Nanobody variants against the bacterial UPF0102 protein DK841_04195

Target, UPF0102 protein DK841_04195: MNNREFGNKGEDLACEYLLKNGYEIVARNVHFSKLCEIDIIAKQKGKYIFIEVKTRKTNAFGTPMEAITAKKYQNIKTGVLSYVTEHKIKNFQIDAIGITIQPKLTIEHLRNI

Starting nanobody, numbered sequentially along the chain: EVQLVESGGGLVQPGGSLTLSCAASGFTVSTNLMAWYRQAPGKKRELVAYIFTTGSTLYMDSVKGRFTISRDNAKNSVYLQMNSLRAEDTAVYYCAKIDLLPGYIFVNTEMYWGQGTLVTVSS

The predicted pose of the binder on its target:
């Protein structure tokens, strides 16, 4: 399974969790520019939640959250600001979901990063 | 009460095939994350495959192309078709229901297991 195919399965798992926990999935894999893609746009109780998903098979090369660099975060923030401006969204936050498949399924959900 | 009953395990020669079945009760298979895990002697239980509520599937590299997870919503059952079996596939196979519940930082992953079915691959 290549990295893009594996990442898509991680996003499916994140959506599974979000849907079961009262989120609505608004959009997935939204490209704002060459430098910015938002993995999941969700909505909960009128608030828009912009979610970056990182998935690893194991923690051998660090946790999924350790893969989010300051530069990547700034790119995400820029894309989110563009999106909320275009769609006139006032109430929003940025979350991250990290998934490790082995040895045990582990999911981290960091809210409002 | 959540119950998962696996069946279909047995002795099979290398290169052979088996179909494992998991009959579920107390919940609906099609609206839950379901999985097969296995535990070889002296090893920790490991993931084999997921089937998501959408019907999408994920396989570990060790079984991809040889195993197929599926479900039958009318029978409320999950299956694992195992082809091209190898000695390293010898294990107790467990059907699992996985609940993903909110937590503080870590999602609370609640696992519901069956009692398992033994698969032995031996010449």
């Amino acid at each position: 399974m290549n990295n893009r195919e594996f990442g898509n399965k991680g996003e499916d798992l994140a959506c599974e969790y979000l849907l079961k926990n009262g989120y609505e999935i608004v959009a997935r894999n939204v490209h704002f520019s060459k430098l910015c893609e938002i993995d999941i746009i969700a909505k909960q109780k009128g608030k828009y939640i912009f979610i970056e998903v990182k998935t690893r098979k194991t923690n051998a090369f660090g946790t999924p959250m350790e893969a989010i660099t300051a530069k990547k975060y700034q790119n995400i923030k820029t894309g989110v600001l563009s999106y909320v401006t275009e769609h006139k969204i006032k109430n929003f936050q940025i979350d991250a979901i990290g998934i490790t498949i082995q040895p045990k399924l582990t999911i981290e959900h960091l809210r409002n990063i | 009460e959540v119950q998962l009953v696996e069946s279909g395990g047995g002795l099979v020669q290398p290169g052979g095939s088996l179909t494992l079945s998991c009959a579920a009760s107390g919940f609906t298979v099609s609206t839950n994350l379901m999985a097969w895990y296995r535990q070889a002697p002296g090893k920790k239980r490991e993931l084999v495959a997921y089937i998501f509520t959408t019907g999408s599937t994920l396989y570990m590299d060790s079984v991809k192309g040889r195993f197929t997870i599926s479900r039958d919503n009318a029978k409320n059952s999950v299956y694992l078709q195992m082809n091209s079996l190898r000695a390293e596939d010898t294990a107790v196979y467990y059907c699992a229901k996985i609940d993903l519940l909110p937590g503080y930082i870590f999602v609370n992953t609640e696992m519901y297991w069956g009692q398992g079915t033994l698969v032995t691959v031996s010449s």

All structures and outcomes here are computed predictions, not laboratory measurements.

1. In the starting binder, which is the first template, L33 in CDR1 only grazes target L13 and E16, while P102 in CDR3 rests against target N21. Would skipping L33S/P102Y mean missing a better binder? No, predicted binding falls sharply, and the template stays. The variant cannot be placed reliably on the target, so no contacts show whether the small serine, the bulky tyrosine or both are responsible.

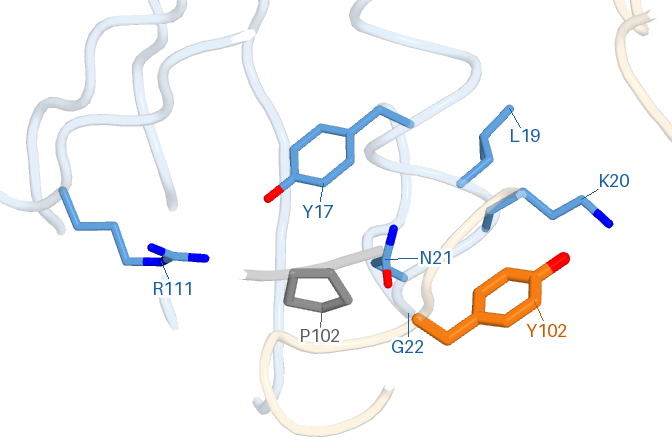
P102Y is overlaid on the template's pose near target Y17, K20, N21 and R111, with the old side chain gray, the new one orange and target residues blue. Each close-up shows one of several predicted models, with close polar atoms joined by dashes; the text goes by what most predictions agree on, which may be fewer bonds.

2. Binder L33 sits at the edge of contact with target L13 and E16, and Y104 in CDR3 makes a backbone hydrogen bond to target R111. Does L33M/Y104P enhance binding? Yes, predicted binding improves, and this variant becomes the template. M33 packs against both L13 and E16, P104 keeps the bond to R111, and binder G103 gains a backbone bond to that same arginine. The longer, flexible methionine probably reaches the target helix more easily, though this round cannot separate the two changes.

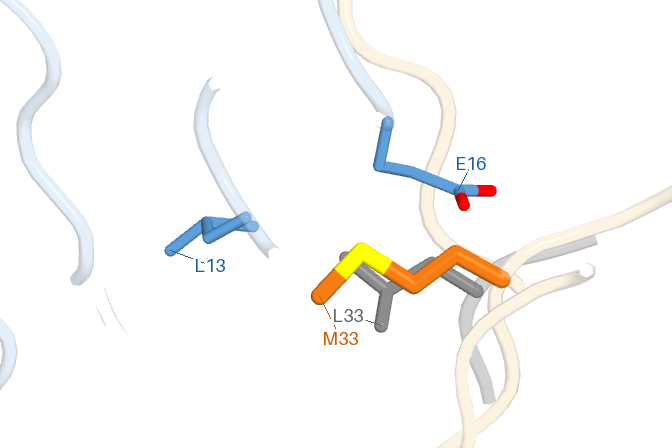
L33M is shown beside target L13 and E16.

3. The template's M33 now lies against target L13 and E16. Is M33L good or bad for binding? Bad, according to the prediction, so methionine stays. Leucine again scarcely reaches either residue, and a new contact between binder F52 and target E16 does not compensate. Because binder P104 is held constant, this comparison shows that methionine contributes in this template, probably through closer packing.

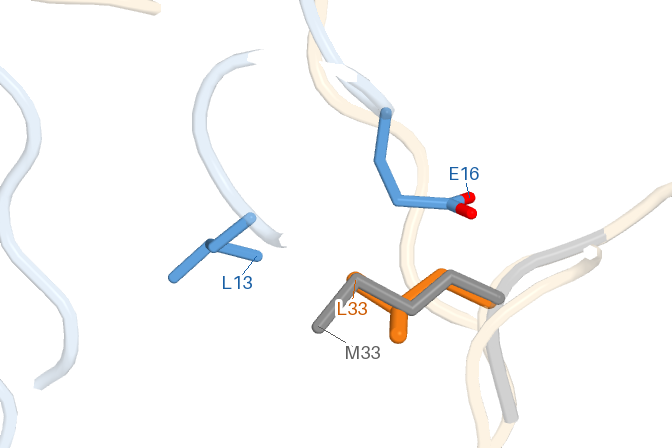
M33L is shown with target L13 and E16.

4. In the binder's CDR2, T57 forms a backbone hydrogen bond to target K9, and L58 leans on the same lysine. With T57R/L58D, would the binder hold on more firmly? No, it is predicted to hold less firmly, and the template stands. The pose shifts: R57 only brushes K9, D58 packs against target F6 and K9, and binder L47 also meets F6. The framework loses its salt bridges from D61 to target K57 and from K64 to target E5, and binder G103 loses its bond to target R111. These polar losses seem to outweigh the added packing.

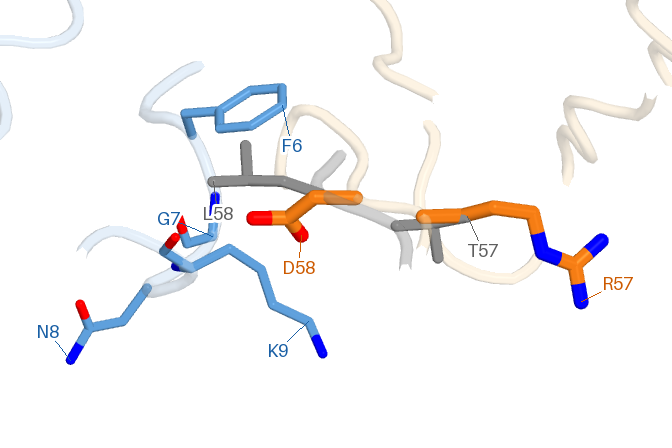
T57R/L58D is shown near target F6, G7, N8 and K9.

5. Binder S56 in CDR2 hydrogen-bonds to target K9 and D12, while F106 in CDR3 lies across target T106 and E108. If you tried S56R/F106G, what would you anticipate? The prediction is a steep decline, and neither change is kept. No dependable pose emerges to explain it. Arginine may be too large for the serine's place, and glycine both removes an aromatic ring and loosens the backbone, so either could contribute.

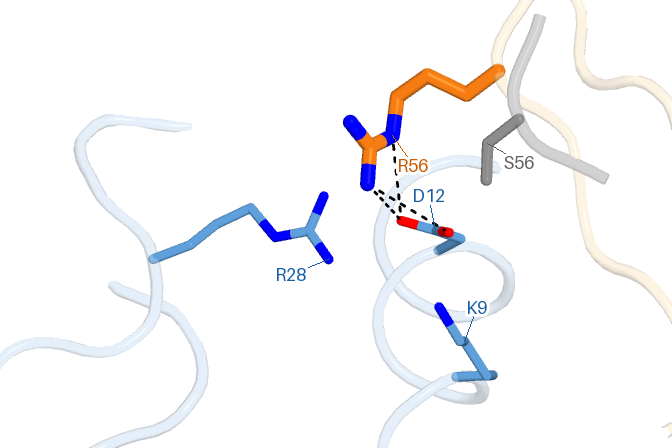
S56R is shown with target K9, D12 and R28.

6. T109 in the binder's CDR3 touches target L105. Is the binder worse than the template after T109I? No, it is predicted to bind better, and T109I joins the template. I109 keeps the L105 contact and also reaches target I107, while binder F52 picks up target E16. Isoleucine is branched like threonine but has an ethyl group in place of the hydroxyl, which likely suits these hydrophobic neighbors.

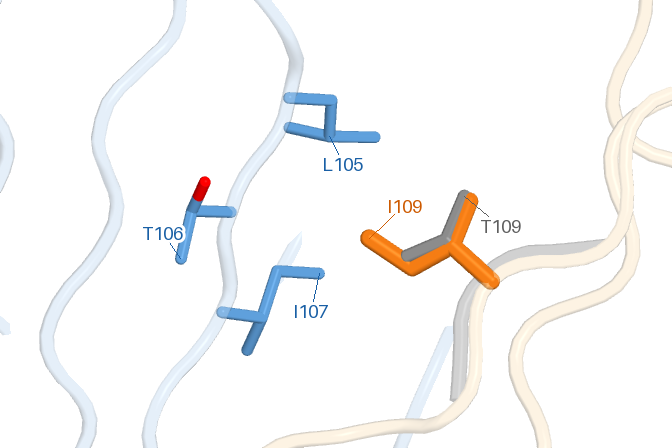
T109I is shown beside target L105, T106 and I107.

7. Binder P102 rests on target N21, and binder I109 on target L105 and I107. Would dropping P102D/I109T from the panel mean missing a better binder? No, predicted binding declines, and the template is retained. D102 looks well connected, with hydrogen bonds and packing to target Y17 and N21 and a salt bridge to target R111. However, T109 hardly reaches L105, and binder T31 loses its backbone bond to target K20. Round 6 suggests that giving up isoleucine explains at least part of the decline. New polar contacts must also repay the cost of taking a charge out of water.

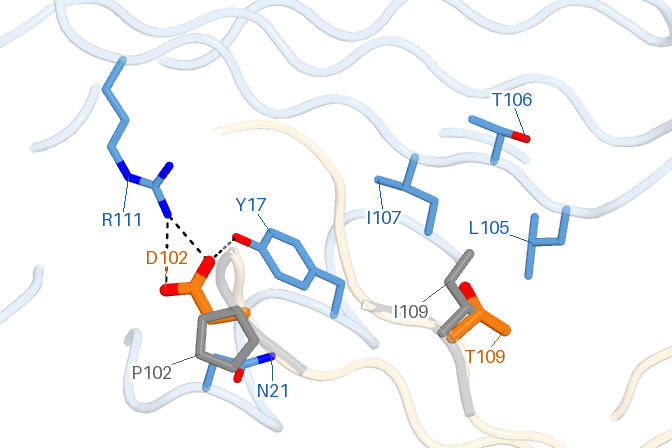
P102D/I109T is shown with target Y17, N21, L105, I107 and R111.

8. Binder T53 in CDR2 packs against target E16 and makes both backbone and side-chain hydrogen bonds to it, while binder P104 has a backbone bond to target R111. Does T53S/P104Y enhance binding? No, predicted binding is essentially unaltered, so the template stays. S53 gives up the packing but keeps the hydrogen bonds, and Y104 still bonds to R111. Binder M60 loses touch with target I101, and binder G103 loses its bond to R111. At position 53, the hydroxyl shared by serine and threonine appears to matter more than the methyl group.

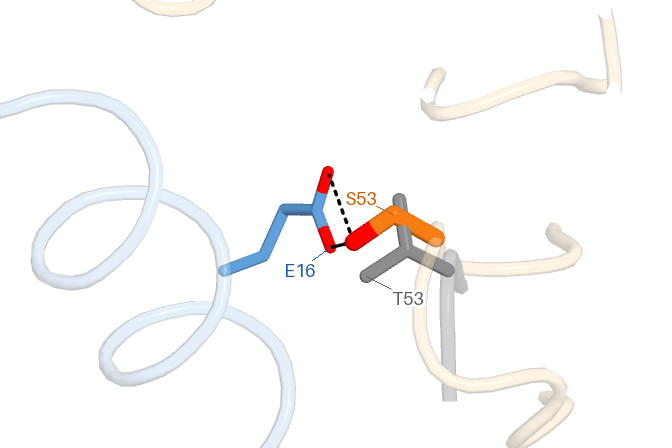
T53S is shown next to target E16.

9. Binder M33 and T53 both press on target E16, and M33 also meets target L13. Is M33L/T53S good or bad for binding? Neither, in the prediction, and the template is unchanged. S53 again keeps its hydrogen bonds, and this time L33 packs against E16 and forms a backbone bond with it. Binder Y50 gains contact with L13, while binder S56 loses its bond to target D12. This rearrangement may explain the contrast with round 3: methionine's advantage seems to depend on the residues around it.

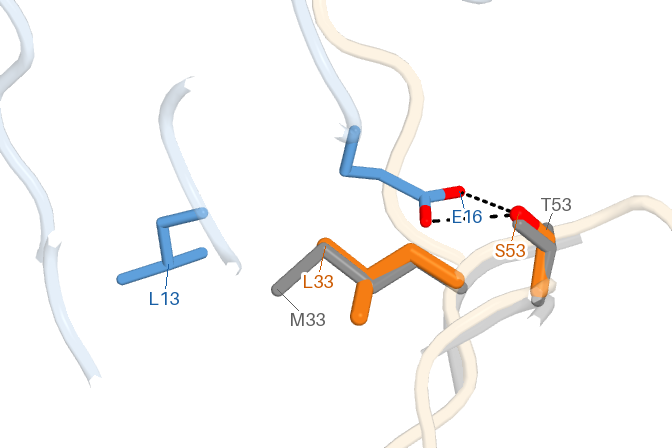
M33L/T53S is shown with target L13 and E16.

10. Binder P104 engages target R111 through a backbone hydrogen bond. Had the binder carried P104E, would it hold the target more firmly? No, it is expected to hold about as firmly as before, and proline stays. E104 makes the same backbone bond and forms no salt bridge with the arginine. Tyrosine, proline and glutamate all support this bond, which suggests that the position works mainly through its main chain.

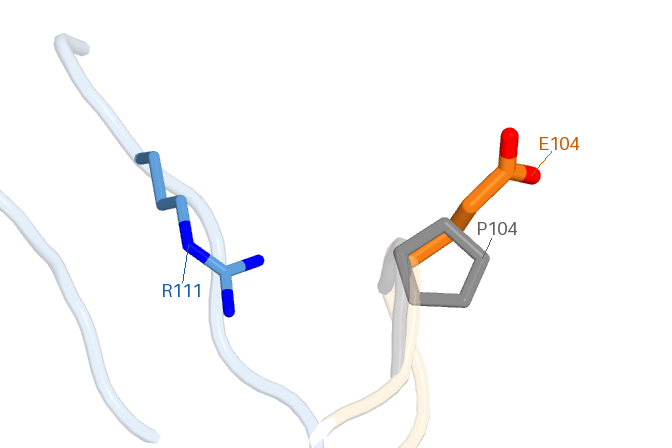
P104E is shown beside target R111.

11. In the binder's CDR3, L100 nestles against target Y17 and I107 and makes a backbone bond to target N21, which binder L101 only skims. What would you expect from L100Y/L101S? A large decline is predicted, and the template stands. Y100 still contacts Y17 and I107 and adds target L13, but the N21 bond disappears, while S101 remains peripheral. Target K20 now bonds to binder N32 instead of T31. The larger ring may push the loop out of position, although an effect of the serine cannot be excluded.

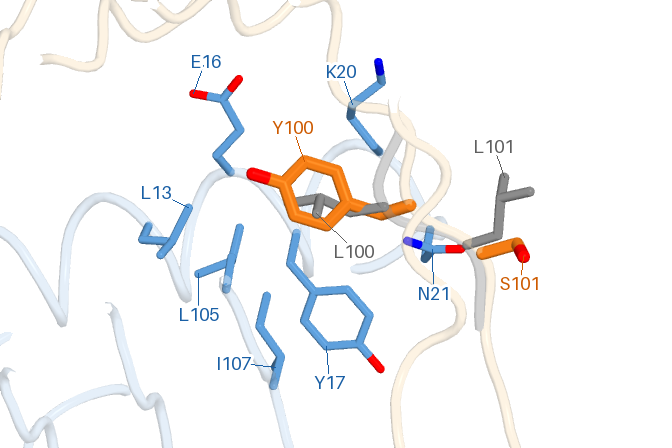
L100Y/L101S is shown among target L13, Y17, K20, N21 and I107.

12. Binder P102 sits against target N21, and binder F106 covers target T106 and E108. Is the binder worse after P102G/F106L? No, it is predicted to bind about the same, and the template carries on. G102 makes only glancing contact with target Y17 and N21, as L106 does with target T106, I107 and E108. Binder I105 also loses its packing on E108, and binder M60 on target I101. Close packing at 102 and 106 therefore looks dispensable here, though that does not mean any replacement will do.

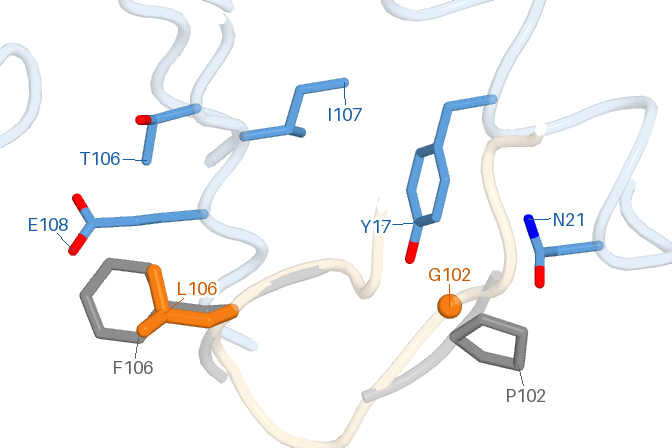
P102G/F106L is shown with target Y17, N21, T106, I107 and E108.

13. Binder Y50 in CDR2 lightly touches target I101 and L105, and in this template S56 hydrogen-bonds to target D12. Would leaving out Y50R/S56D mean missing a better binder? No, predicted binding is far weaker, so both changes are set aside. Without a trustworthy pose, the cause is uncertain. Aspartate would face the like-charged D12, and arginine would bring a charge near hydrophobic side chains, so both are plausible liabilities.

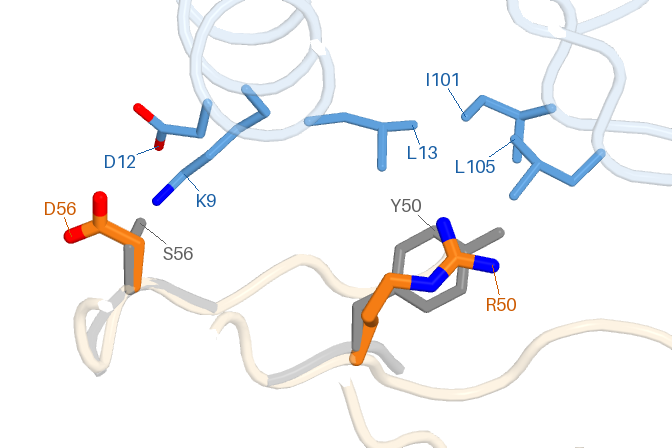
Y50R/S56D is overlaid on the template's pose near target K9, D12, L13, I101 and L105.

14. The ring of binder F52 in CDR2 lies on target D12, L13 and E16. Does F52D enhance binding? No, it greatly reduces predicted binding, and phenylalanine stays. The ring's packing is gone, D52 puts a negative charge close to E16, and binder M33 loses its own E16 contact. Lost packing and repulsion on this acidic face of the helix probably act together.

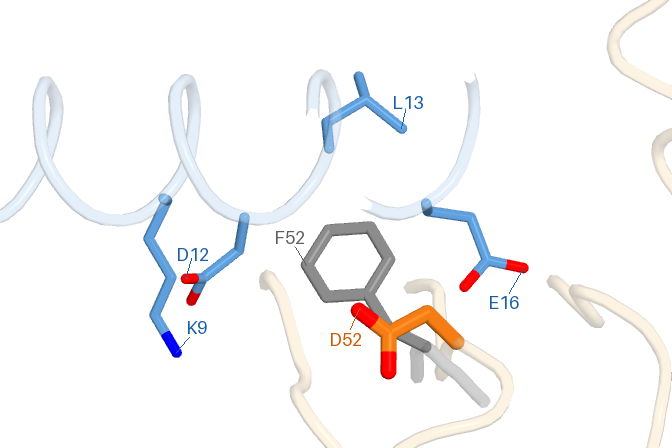
F52D is shown with target K9, D12, L13 and E16.

15. Binder G103 in CDR3 forms a backbone hydrogen bond to target R111. Is G103W good or bad for binding? Very bad, by the prediction, and glycine is kept. The variant has no reliably modelled position on the target, so contacts offer no explanation. Glycine allows backbone angles that other residues resist, and the loop may need that freedom or simply lack room for tryptophan.

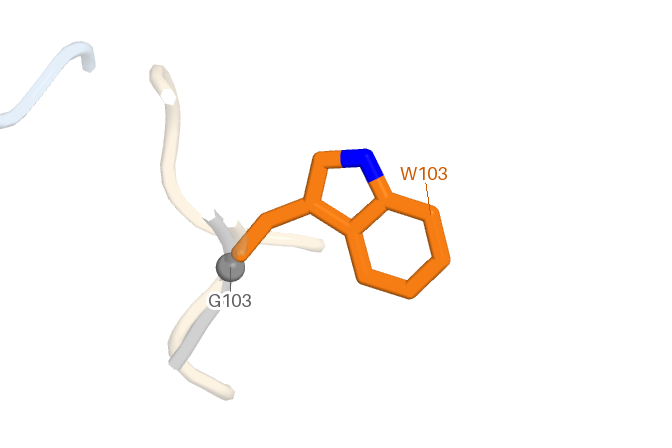
G103W is shown with no target residue near enough to be drawn.

16. Binder F52 covers target D12, L13 and E16, and binder L58 rests on target K9. With F52M/L58F, would the binder grip more firmly? No, the predicted grip is about the same, and the template remains. M52 reaches the same residues as the ring, and F58 extends beyond K9 to target M1, F6 and I101. Binder L47 gains a backbone bond to target Q102, but binder M33 loses E16 and binder M60 loses I101 and Q102. Gains and losses may cancel. Together with round 14, this suggests that position 52 needs nonpolar bulk more than an aromatic ring.

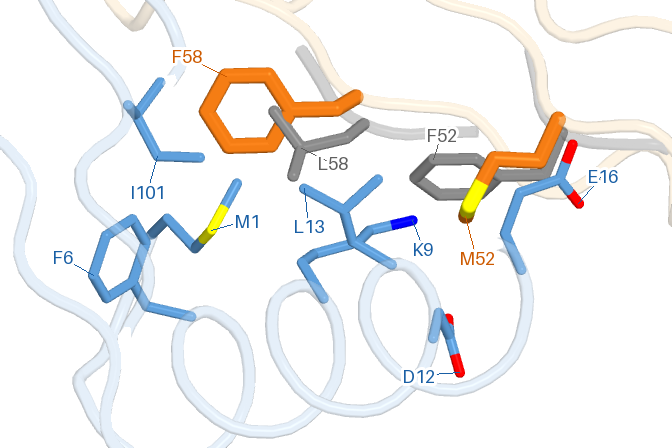
F52M/L58F is shown among target M1, F6, K9, D12, L13, E16 and I101.

The best design of the series carries L33M/Y104P/T109I. It is predicted to bind far better than the start, with moderate confidence in the modelled interface.

Its sequence is: EVQLVESGGGLVQPGGSLTLSCAASGFTVSTNMMAWYRQAPGKKRELVAYIFTTGSTLYMDSVKGRFTISRDNAKNSVYLQMNSLRAEDTAVYYCAKIDLLPGPIFVNIEMYWGQGTLVTVSS

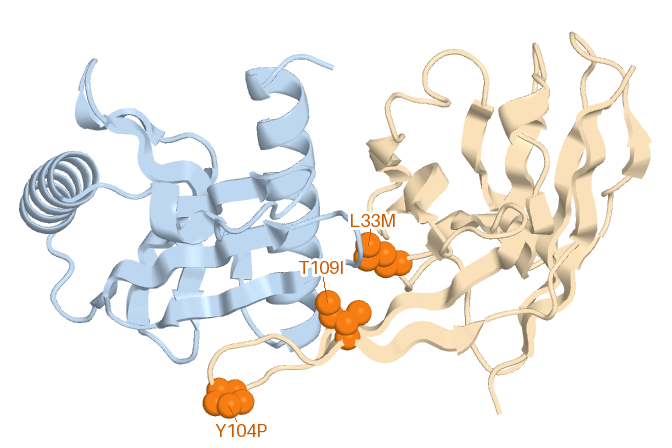
The whole final complex is shown with the target pale blue, the binder pale orange and the side chains that differ from the start as orange spheres.

On the target's helical face, the predictions favor a large nonpolar side chain at binder position 52, against target D12, L13 and E16. Methionine is preferred at binder 33, though leucine does about as well when paired with S53. Small hydroxyl residues at binder 53 and 56 supply hydrogen bonds to target E16 and D12, and framework D61 and K64 add salt bridges to target K57 and E5.

Along the target's strand, binder I105 and V107 pair backbone to backbone with target H109 and I107, although neither position is varied here. Beside them, the predictions favor isoleucine over threonine at binder 109, against target L105 and I107. They also favor keeping binder G103 and the L100/L101 pair. Binder 104 accepts very different side chains, and 102 and 106 tolerate glycine and leucine together.

The clearest things to avoid are a negative charge at binder 52 and great bulk at 103. Charged residues at binder 50 and 56 to 58, and tyrosine at 100 or 102, are also suspect, as are serine at 33 and glycine at 106, but each appears only alongside another change. Overall, the predictions reward closer hydrophobic packing that leaves the backbone hydrogen bonds and salt bridges in place.